# Fitting a minibinder to the surface of HPr

How does a small protein cover a greasy patch that is ringed with charges? That is the problem posed by this site on HPr, a phosphocarrier protein from Actinomycetota. Exposed valine, leucine and methionine side chains lie close to arginines, a lysine and a histidine, and polar groups are costly to pull out of water without a new partner.

Target sequence: MKEFRSVVAAAVGLHARPAALFASTAKGSGNTVRLSKIVDGAPTTPVDGASVLRVMTLGVKCGDEVLVTVEGETEEETSAKLQEIVESNDH

Starting minibinder, 89 residues: SEERRRELEKVVRFLRILLERAKRDGDPSKYRGIIARILEEPYPDNDVGDMTRGLLGELLDNAENVDAEEFVRSLREILRLFERRLAAQ

In silico complex, binder last:
Amino acid sequence: MKEFRSVVAAAVGLHARPAALFASTAKGSGNTVRLSKIVDGAPTTPVDGASVLRVMTLGVKCGDEVLVTVEGETEEETSAKLQEIVESNDH
Amino acid sequence: SEERRRELEKVVRFLRILLERAKRDGDPSKYRGIIARILEEPYPDNDVGDMTRGLLGELLDNAENVDAEEFVRSLREILRLFERRLAAQ
Repeated sequence: MKEFRSVVAAAVGLHARPAALFASTAKGSGNTVRLSKIVDGAPTTPVDGASVLRVMTLGVKCGDEVLVTVEGETEEETSAKLQEIVESNDH
Repeated sequence: SEERRRELEKVVRFLRILLERAKRDGDPSKYRGIIARILEEPYPDNDVGDMTRGLLGELLDNAENVDAEEFVRSLREILRLFERRLAAQ
């Protein structure tokens, strides 16, 4: 299992293109991906990071912190890709 | 942009019609073909195209894999996201 915490850099947050890219990357990886928003220092109930609907409805804005867990055969590669998506402002 | 607005309006109209029919129907699998046909259309290379492919792809999967109540619930949530995006144009 790989786990990371990152501050979302995209101006739109995890919406539209970043959300779609995050979810499709998670889905295509075959790994189990969970996504939480950090609120008042604590993670929210994790959602399925491979679901575009759940990623978008989590309400993650630019500057919010997220917790991502990745579990599977390619968890290190997938975690690095997802972290890049979250931390990139170029979408 | 005017292109994004037009695309969003098309998707919202489709989803509103689908929701009204699905609320009266007990078999969401019957909508699989219609959703798949919409997904076969060309998408613009922009945020609305990415959103449409992702969310309608998920709706298609739901038509095959969840009961009617869950299908209607997720469809309503998806429609809400598109309506919010259209309002932000």

All structures and binding effects here are computed predictions, and none has been measured.

In the starting design, binder helices 3 and 4 cover HPr's Val52, Leu53 and Met56, while acidic binder residues meet HPr's Arg17, Lys27 and Arg54. Each variant adds script-chosen replacements to the current lead, the best binder so far, and is compared with it. Replacements carry forward only when a variant takes the lead.

## Helices 3 and 4 over the hydrophobic patch

Q: What do L75I and I78M do in helix 4?

A: Predicted binding is essentially unchanged. Methionine at 78 rests against HPr's Leu53 as isoleucine does, and position 75 has no lasting contact with the target in either form. The starting design remains the lead.

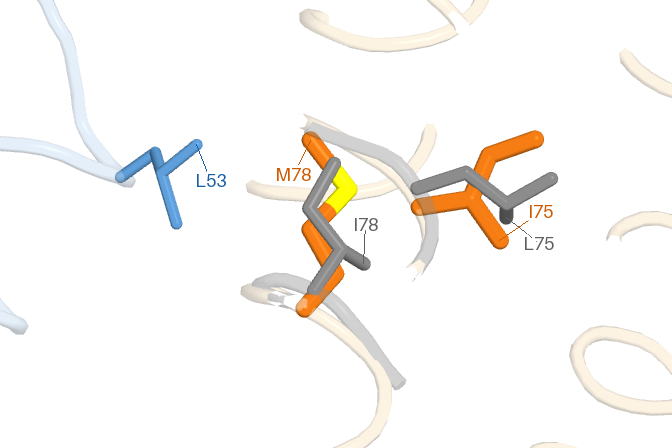
L75I and I78M with HPr's Leu53, showing old side chains in gray, new ones in orange and target residues in blue. The close-ups each come from a single predicted structure, whose polar contacts are dashed; only those that persist from model to model count as bonds in the text.

Q: How about E7D and V12I in helix 1, with G54A in helix 3?

A: This variant is predicted to boost binding and becomes the current lead. Gly54 only grazes HPr's Val52, whereas alanine's methyl group sits against it. Binder Met51 also gains contact with HPr's Ala16, and binder Glu58 with Val52. Alanine plausibly fills a small gap and steadies the helix, though the helix 1 replacements, which lack stable target contacts, may contribute.

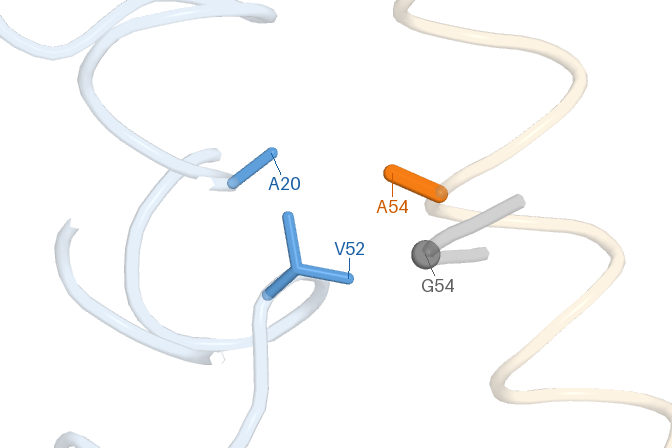
G54A with HPr's Ala20 and Val52.

Q: What follows from D50R and L55I in helix 3, plus E77W in helix 4?

A: Predicted binding falls sharply, and the binder cannot be placed reliably. In the lead, Asp50 forms a salt bridge with HPr's Arg17, Leu55 spans the hydrophobic patch, and Glu77 touches HPr's Leu53. Setting arginine opposite arginine is a likely cause, but the other replacements could also spoil the fit.

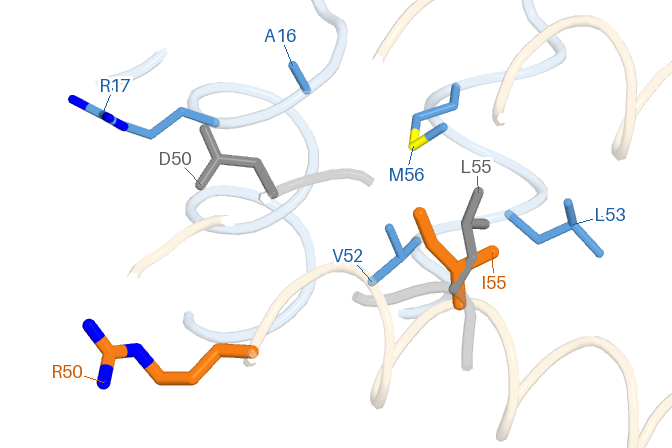
L55I and D50R with HPr's Ala16, Arg17, Val52, Leu53 and Met56.

## The charged rim and the residues around HPr's Leu53

Q: What happens with D45T in the loop before helix 3 and D61E in the helix itself?

A: Predicted binding holds about level. Glu61 preserves Asp61's salt bridge to HPr's Lys27. Thr45 gives up Asp45's bridge to HPr's Arg17 and merely brushes it, which suggests that this pairing is dispensable here.

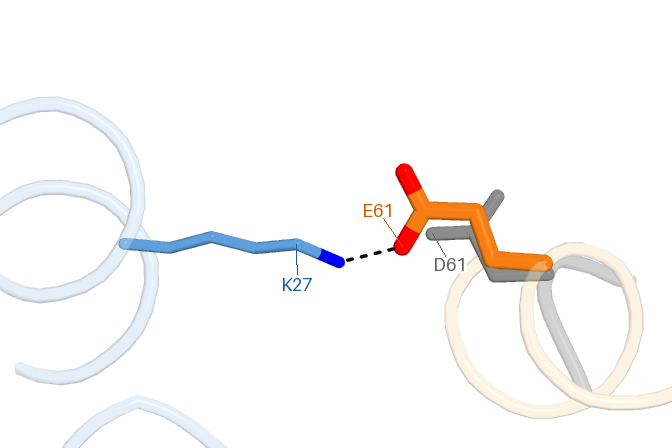
D61E with HPr's Lys27.

Q: And L55F in helix 3, with R73P and E77N in helix 4?

A: These are predicted to diminish binding greatly. Phe55 and Asn77 keep their predecessors' hydrophobic partners, and losing Arg73 removes a positive charge near HPr's Arg54. However, binder Ile78 loses HPr's Leu53, and binder Glu58 no longer nestles against HPr's Val52. Proline, which cannot donate a backbone hydrogen bond, may distort helix 4.

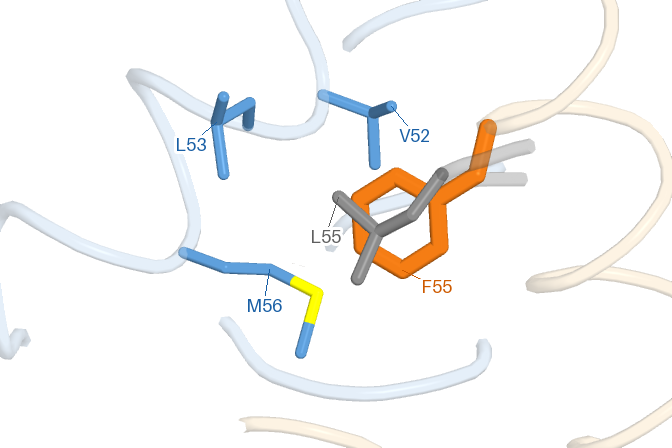
L55F with HPr's Val52, Leu53 and Met56.

Q: How does the binder fare with D45Q in the loop and I78Y in helix 4?

A: Predicted binding is reduced. Gln45 drops the bridge to HPr's Arg17, while Tyr78 still meets HPr's Leu53. Since the Thr45 variant tolerates losing that bridge, tyrosine's bulk is a reasonable suspect, although the contacts don't settle it.

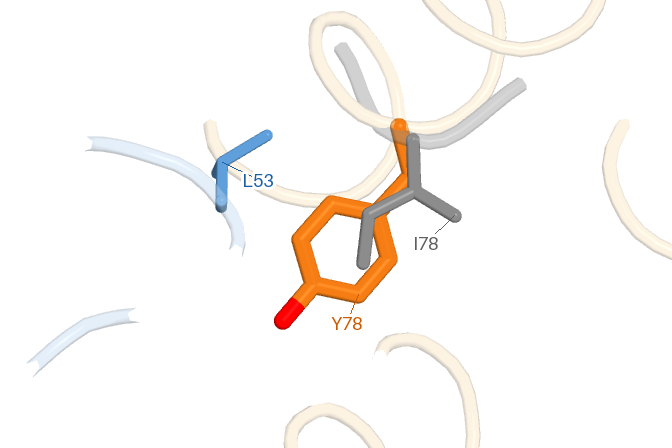
I78Y with HPr's Leu53.

## Helix 3 opposite HPr's Ser51 and Val52

Q: What comes of D45W in the loop, with A54D and E58N in helix 3?

A: Predicted binding drops steeply, with no dependable model of the complex. The lead's Glu58 hydrogen bonds to HPr's Ser51 and to the backbone of Val52 and Leu53, and asparagine may be too short to do so. Meanwhile, Asp54 puts a charge where alanine meets Val52, and Trp45 cannot form a salt bridge.

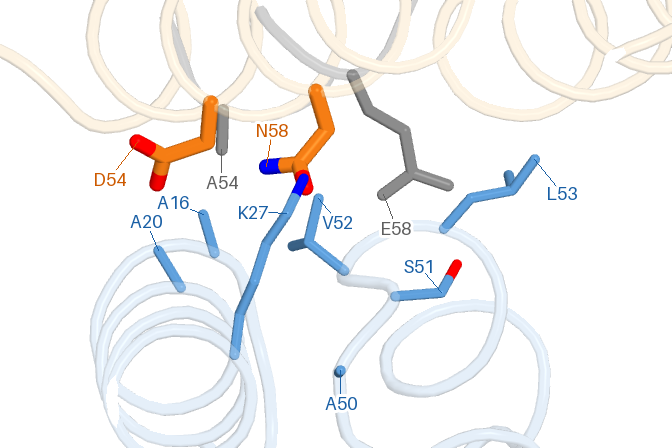
E58N and A54D, with the variant overlaid on the earlier design's pose, beside HPr residues including Ser51, Val52 and Leu53.

Q: What about E58V and D61E in helix 3, with E77I in helix 4?

A: The predicted loss of binding is large. Val58 has none of glutamate's hydrogen bonds, and Glu61 hardly reaches HPr's Lys27, though Ile77 stays against HPr's Leu53. Binder Ala54 and Leu55 let go of HPr's Val52, and binder Met51 of HPr's Met56. This suggests that Glu58 helps seat the whole helix.

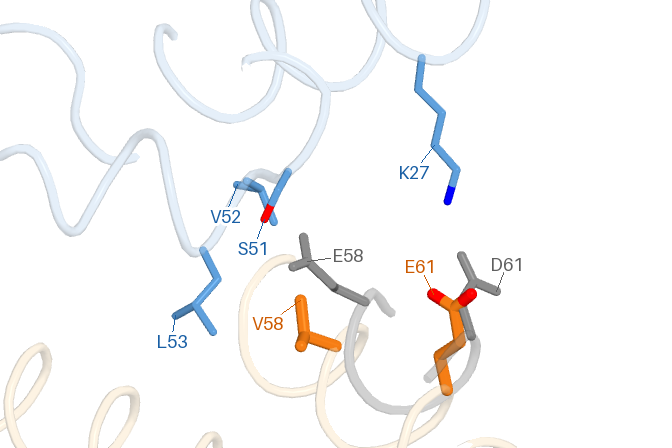
E58V and D61E with HPr's Lys27, Ser51, Val52 and Leu53.

## Around HPr's Leu53 and Met56

Q: What is the effect of M51N in helix 3, with E77D and L81H in helix 4?

A: Predicted binding is much reduced, and the binder's placement becomes uncertain. The lead's Met51 and Leu81 both cover HPr's Met56, so polar replacements probably strip away useful hydrophobic contact. Asp77 also shortens a side chain that lies against HPr's Leu53.

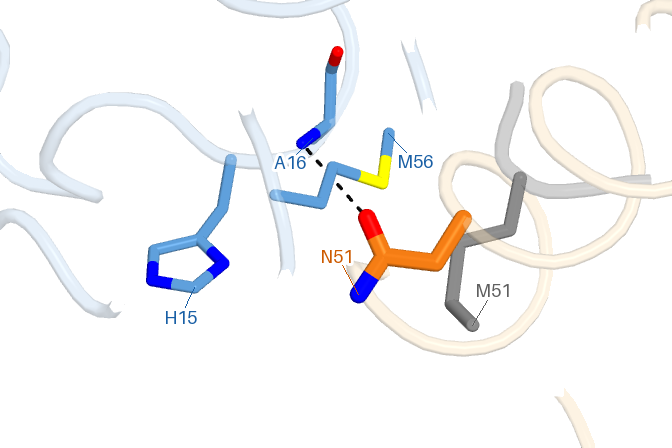
M51N with HPr's His15, Ala16 and Met56.

Q: How do D7E, A54N and L81E, in helices 1, 3 and 4, play out?

A: They are predicted to diminish binding severely, and no convincing arrangement emerges. Position 7 simply regains its starting residue. More likely culprits are the larger, polar asparagine where alanine meets HPr's Val52 and the charged glutamate where leucine meets HPr's Met56.

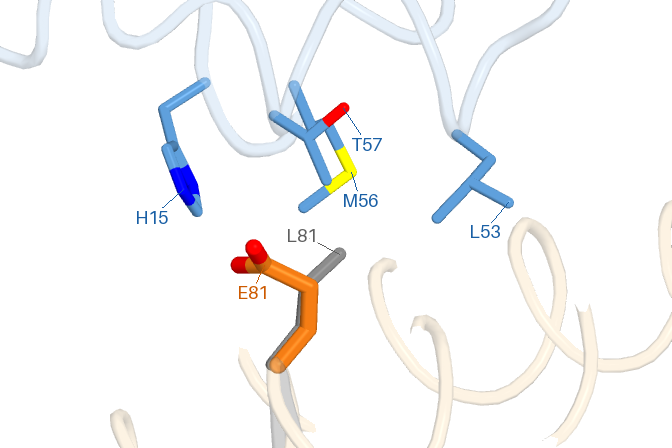
L81E with HPr's His15, Leu53, Met56 and Thr57.

Q: What do R4E, I34A and I78M, in helices 1, 2 and 4, bring?

A: Predicted binding is improved, making this the current lead. The contacts don't explain why. Positions 4 and 34 make no stable contact with HPr, and Met78 keeps isoleucine's partner, HPr's Leu53. Binder Met51 even loses HPr's Ala16, and binder Glu58 its bond to the Leu53 backbone. I78M also appears in an earlier neutral variant, so it cannot simply take the credit.

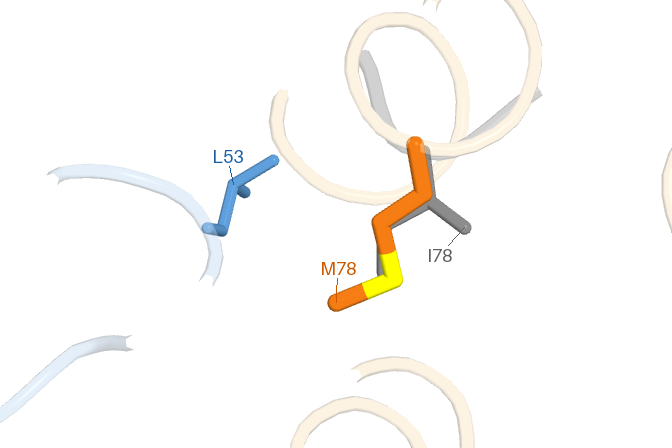
I78M with HPr's Leu53.

Q: What if helix 4 carries S74D and L81Y?

A: Binding is predicted to weaken. Ser74 and Leu81 only skim the target in this lead. Asp74 contacts HPr's Leu53 and bridges to its Arg54, while Tyr81 hydrogen bonds to HPr's His15 and leans on its Met56 and Thr57. The added contacts don't account for the loss, though burying polar groups may cost more than it returns.

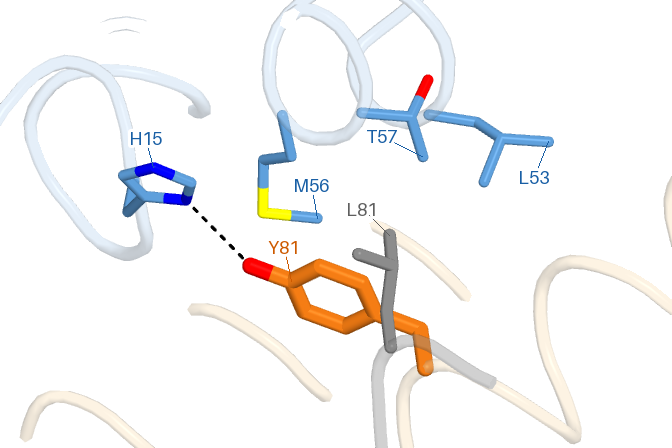
L81Y with HPr's His15, Leu53, Met56 and Thr57.

## Along helix 3 and its preceding loop

Q: Where do M51Y, E58T and D61G, all in helix 3, leave the design?

A: Predicted binding is far lower, with no trustworthy placement. Three interactions are at stake together: Met51 with HPr's Met56, Glu58 with HPr's Ser51 and Val52, and Asp61 with HPr's Lys27. Glycine may also loosen the helix, so the blame cannot be divided.

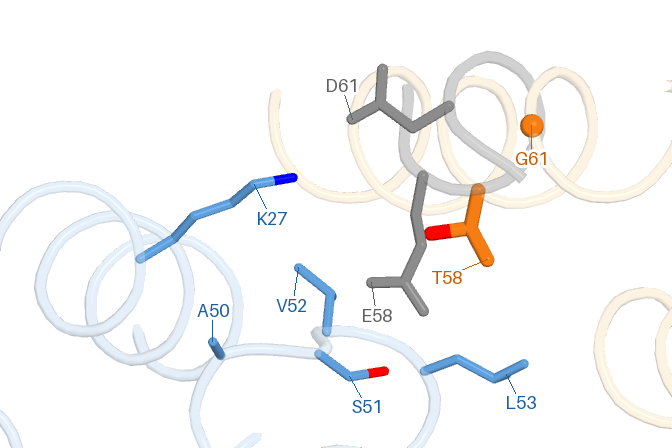
E58T and D61G with HPr's Lys27, Ala50, Ser51, Val52 and Leu53.

Q: And D47F with E58D, in the same helix?

A: This pair is predicted to diminish binding. Phe47 reaches HPr's Val12, His15 and Ala16, where aspartate only brushes Ala16. But Asp58 loses glutamate's hydrogen bonds while still touching HPr's Val52, and binder Ala54 slips off that valine. The charge at 58 is preserved, so reach appears to matter.

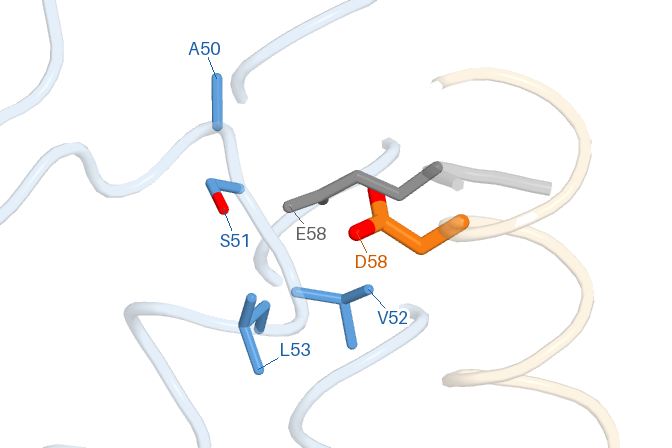
E58D with HPr's Ala50, Ser51, Val52 and Leu53.

Q: What do D45E and N46K do in the loop?

A: Predicted binding declines. Glu45 loses the bridge to HPr's Arg17, and Lys46 brings a positive charge near that arginine, where asparagine has no lasting contact. Binder Asp50 also stops lying snugly against Arg17. Repulsion from the lysine is a plausible explanation.

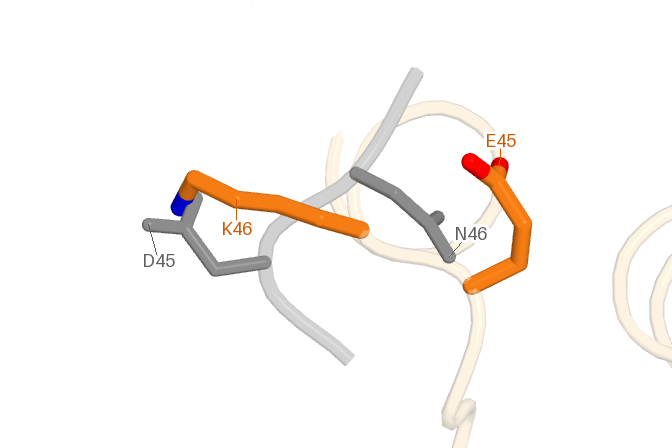
D45E and N46K, with the old binder overlaid on the new pose.

Q: How does helix 3 respond to G57A and D61E?

A: There is little change in predicted binding. Neither residue at 57 engages the target, and Glu61 maintains the bridge to HPr's Lys27. The binder's loop gains backbone hydrogen bonds to HPr's Arg17, and its Met51 regains HPr's Ala16, yet the current lead stands.

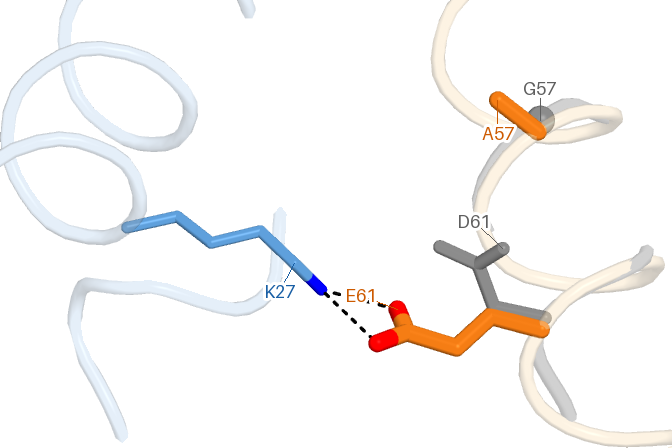
D61E and G57A with HPr's Lys27.

## Helix 4 opposite HPr's Leu53 and Arg54

Q: What results from R73E and E77L in helix 4?

A: The pair is predicted to boost binding and takes the lead. Glu73 makes only glancing contact with HPr's Arg54 but removes Arg73's like charge. Leu77 offers HPr's Leu53 a nonpolar neighbor in place of an acid. Binder Met51 gains HPr's His15, and binder Leu81 settles onto HPr's Met56. Less repulsion and a better hydrophobic match may both contribute.

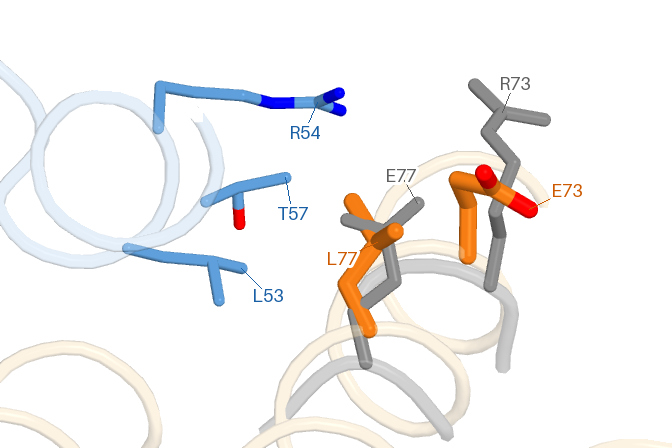
E77L and R73E with HPr's Leu53, Arg54 and Thr57.

Q: What about D47N in helix 3 and L77M in helix 4?

A: Predicted binding is reduced. The lead's Asp47 hydrogen bonds to HPr's His15, whereas Asn47 rests on HPr's Ala16, and binder Met51 loses His15 too. Met77 extends beyond HPr's Leu53 to its Arg54 and Thr57. The lost histidine contacts or methionine's greater flexibility could be responsible.

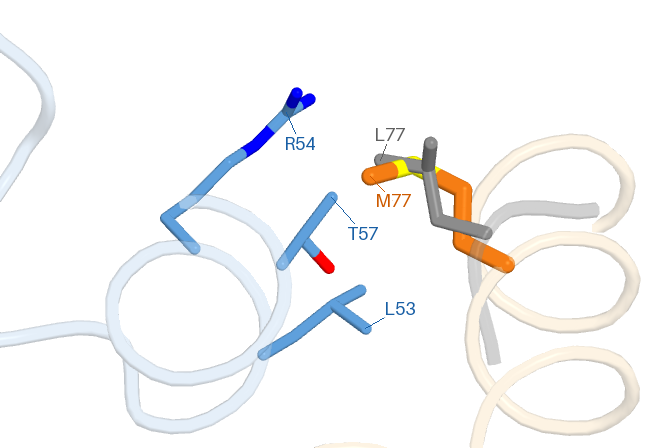
L77M with HPr's Leu53, Arg54 and Thr57.

## The whole interface

The best design carries R4E, E7D, V12I, I34A, G54A, R73E, E77L and I78M. Its predicted binding is greatly improved over the start, and its interface is modelled with confidence.

Final sequence: SEEERRDLEKVIRFLRILLERAKRDGDPSKYRGAIARILEEPYPDNDVGDMTRALLGELLDNAENVDAEEFVESLRLMLRLFERRLAAQ

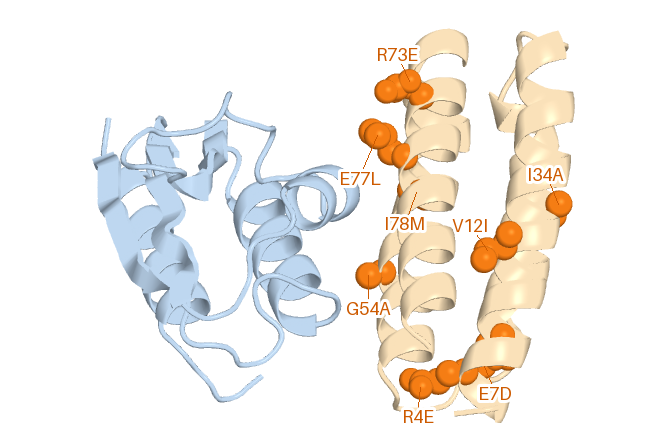
The final complex, with HPr in pale blue, the binder in pale orange and side chains that differ from the start as orange spheres.

Because the replacements come in groups, lessons about single positions are inferences. The predictions favor a nonpolar center over HPr's Val52, Leu53 and Met56, built from the binder's Met51, a small Ala54, Leu55, Leu77, methionine or isoleucine at 78, and Leu81.

Around that center they favor acids. Glu58 has the reach to hydrogen bond with HPr's Ser51 and the adjoining backbone, and every variant replacing it fares worse. Asp50 pairs with HPr's Arg17, Asp47 with HPr's His15, and either aspartate or glutamate at 61 with HPr's Lys27. The bridge from binder Asp45 seems less essential.

The predictions argue against positive charges near HPr's arginines, polar side chains at binder positions 51, 54 and 81, a shorter residue at 58, and proline within helix 4.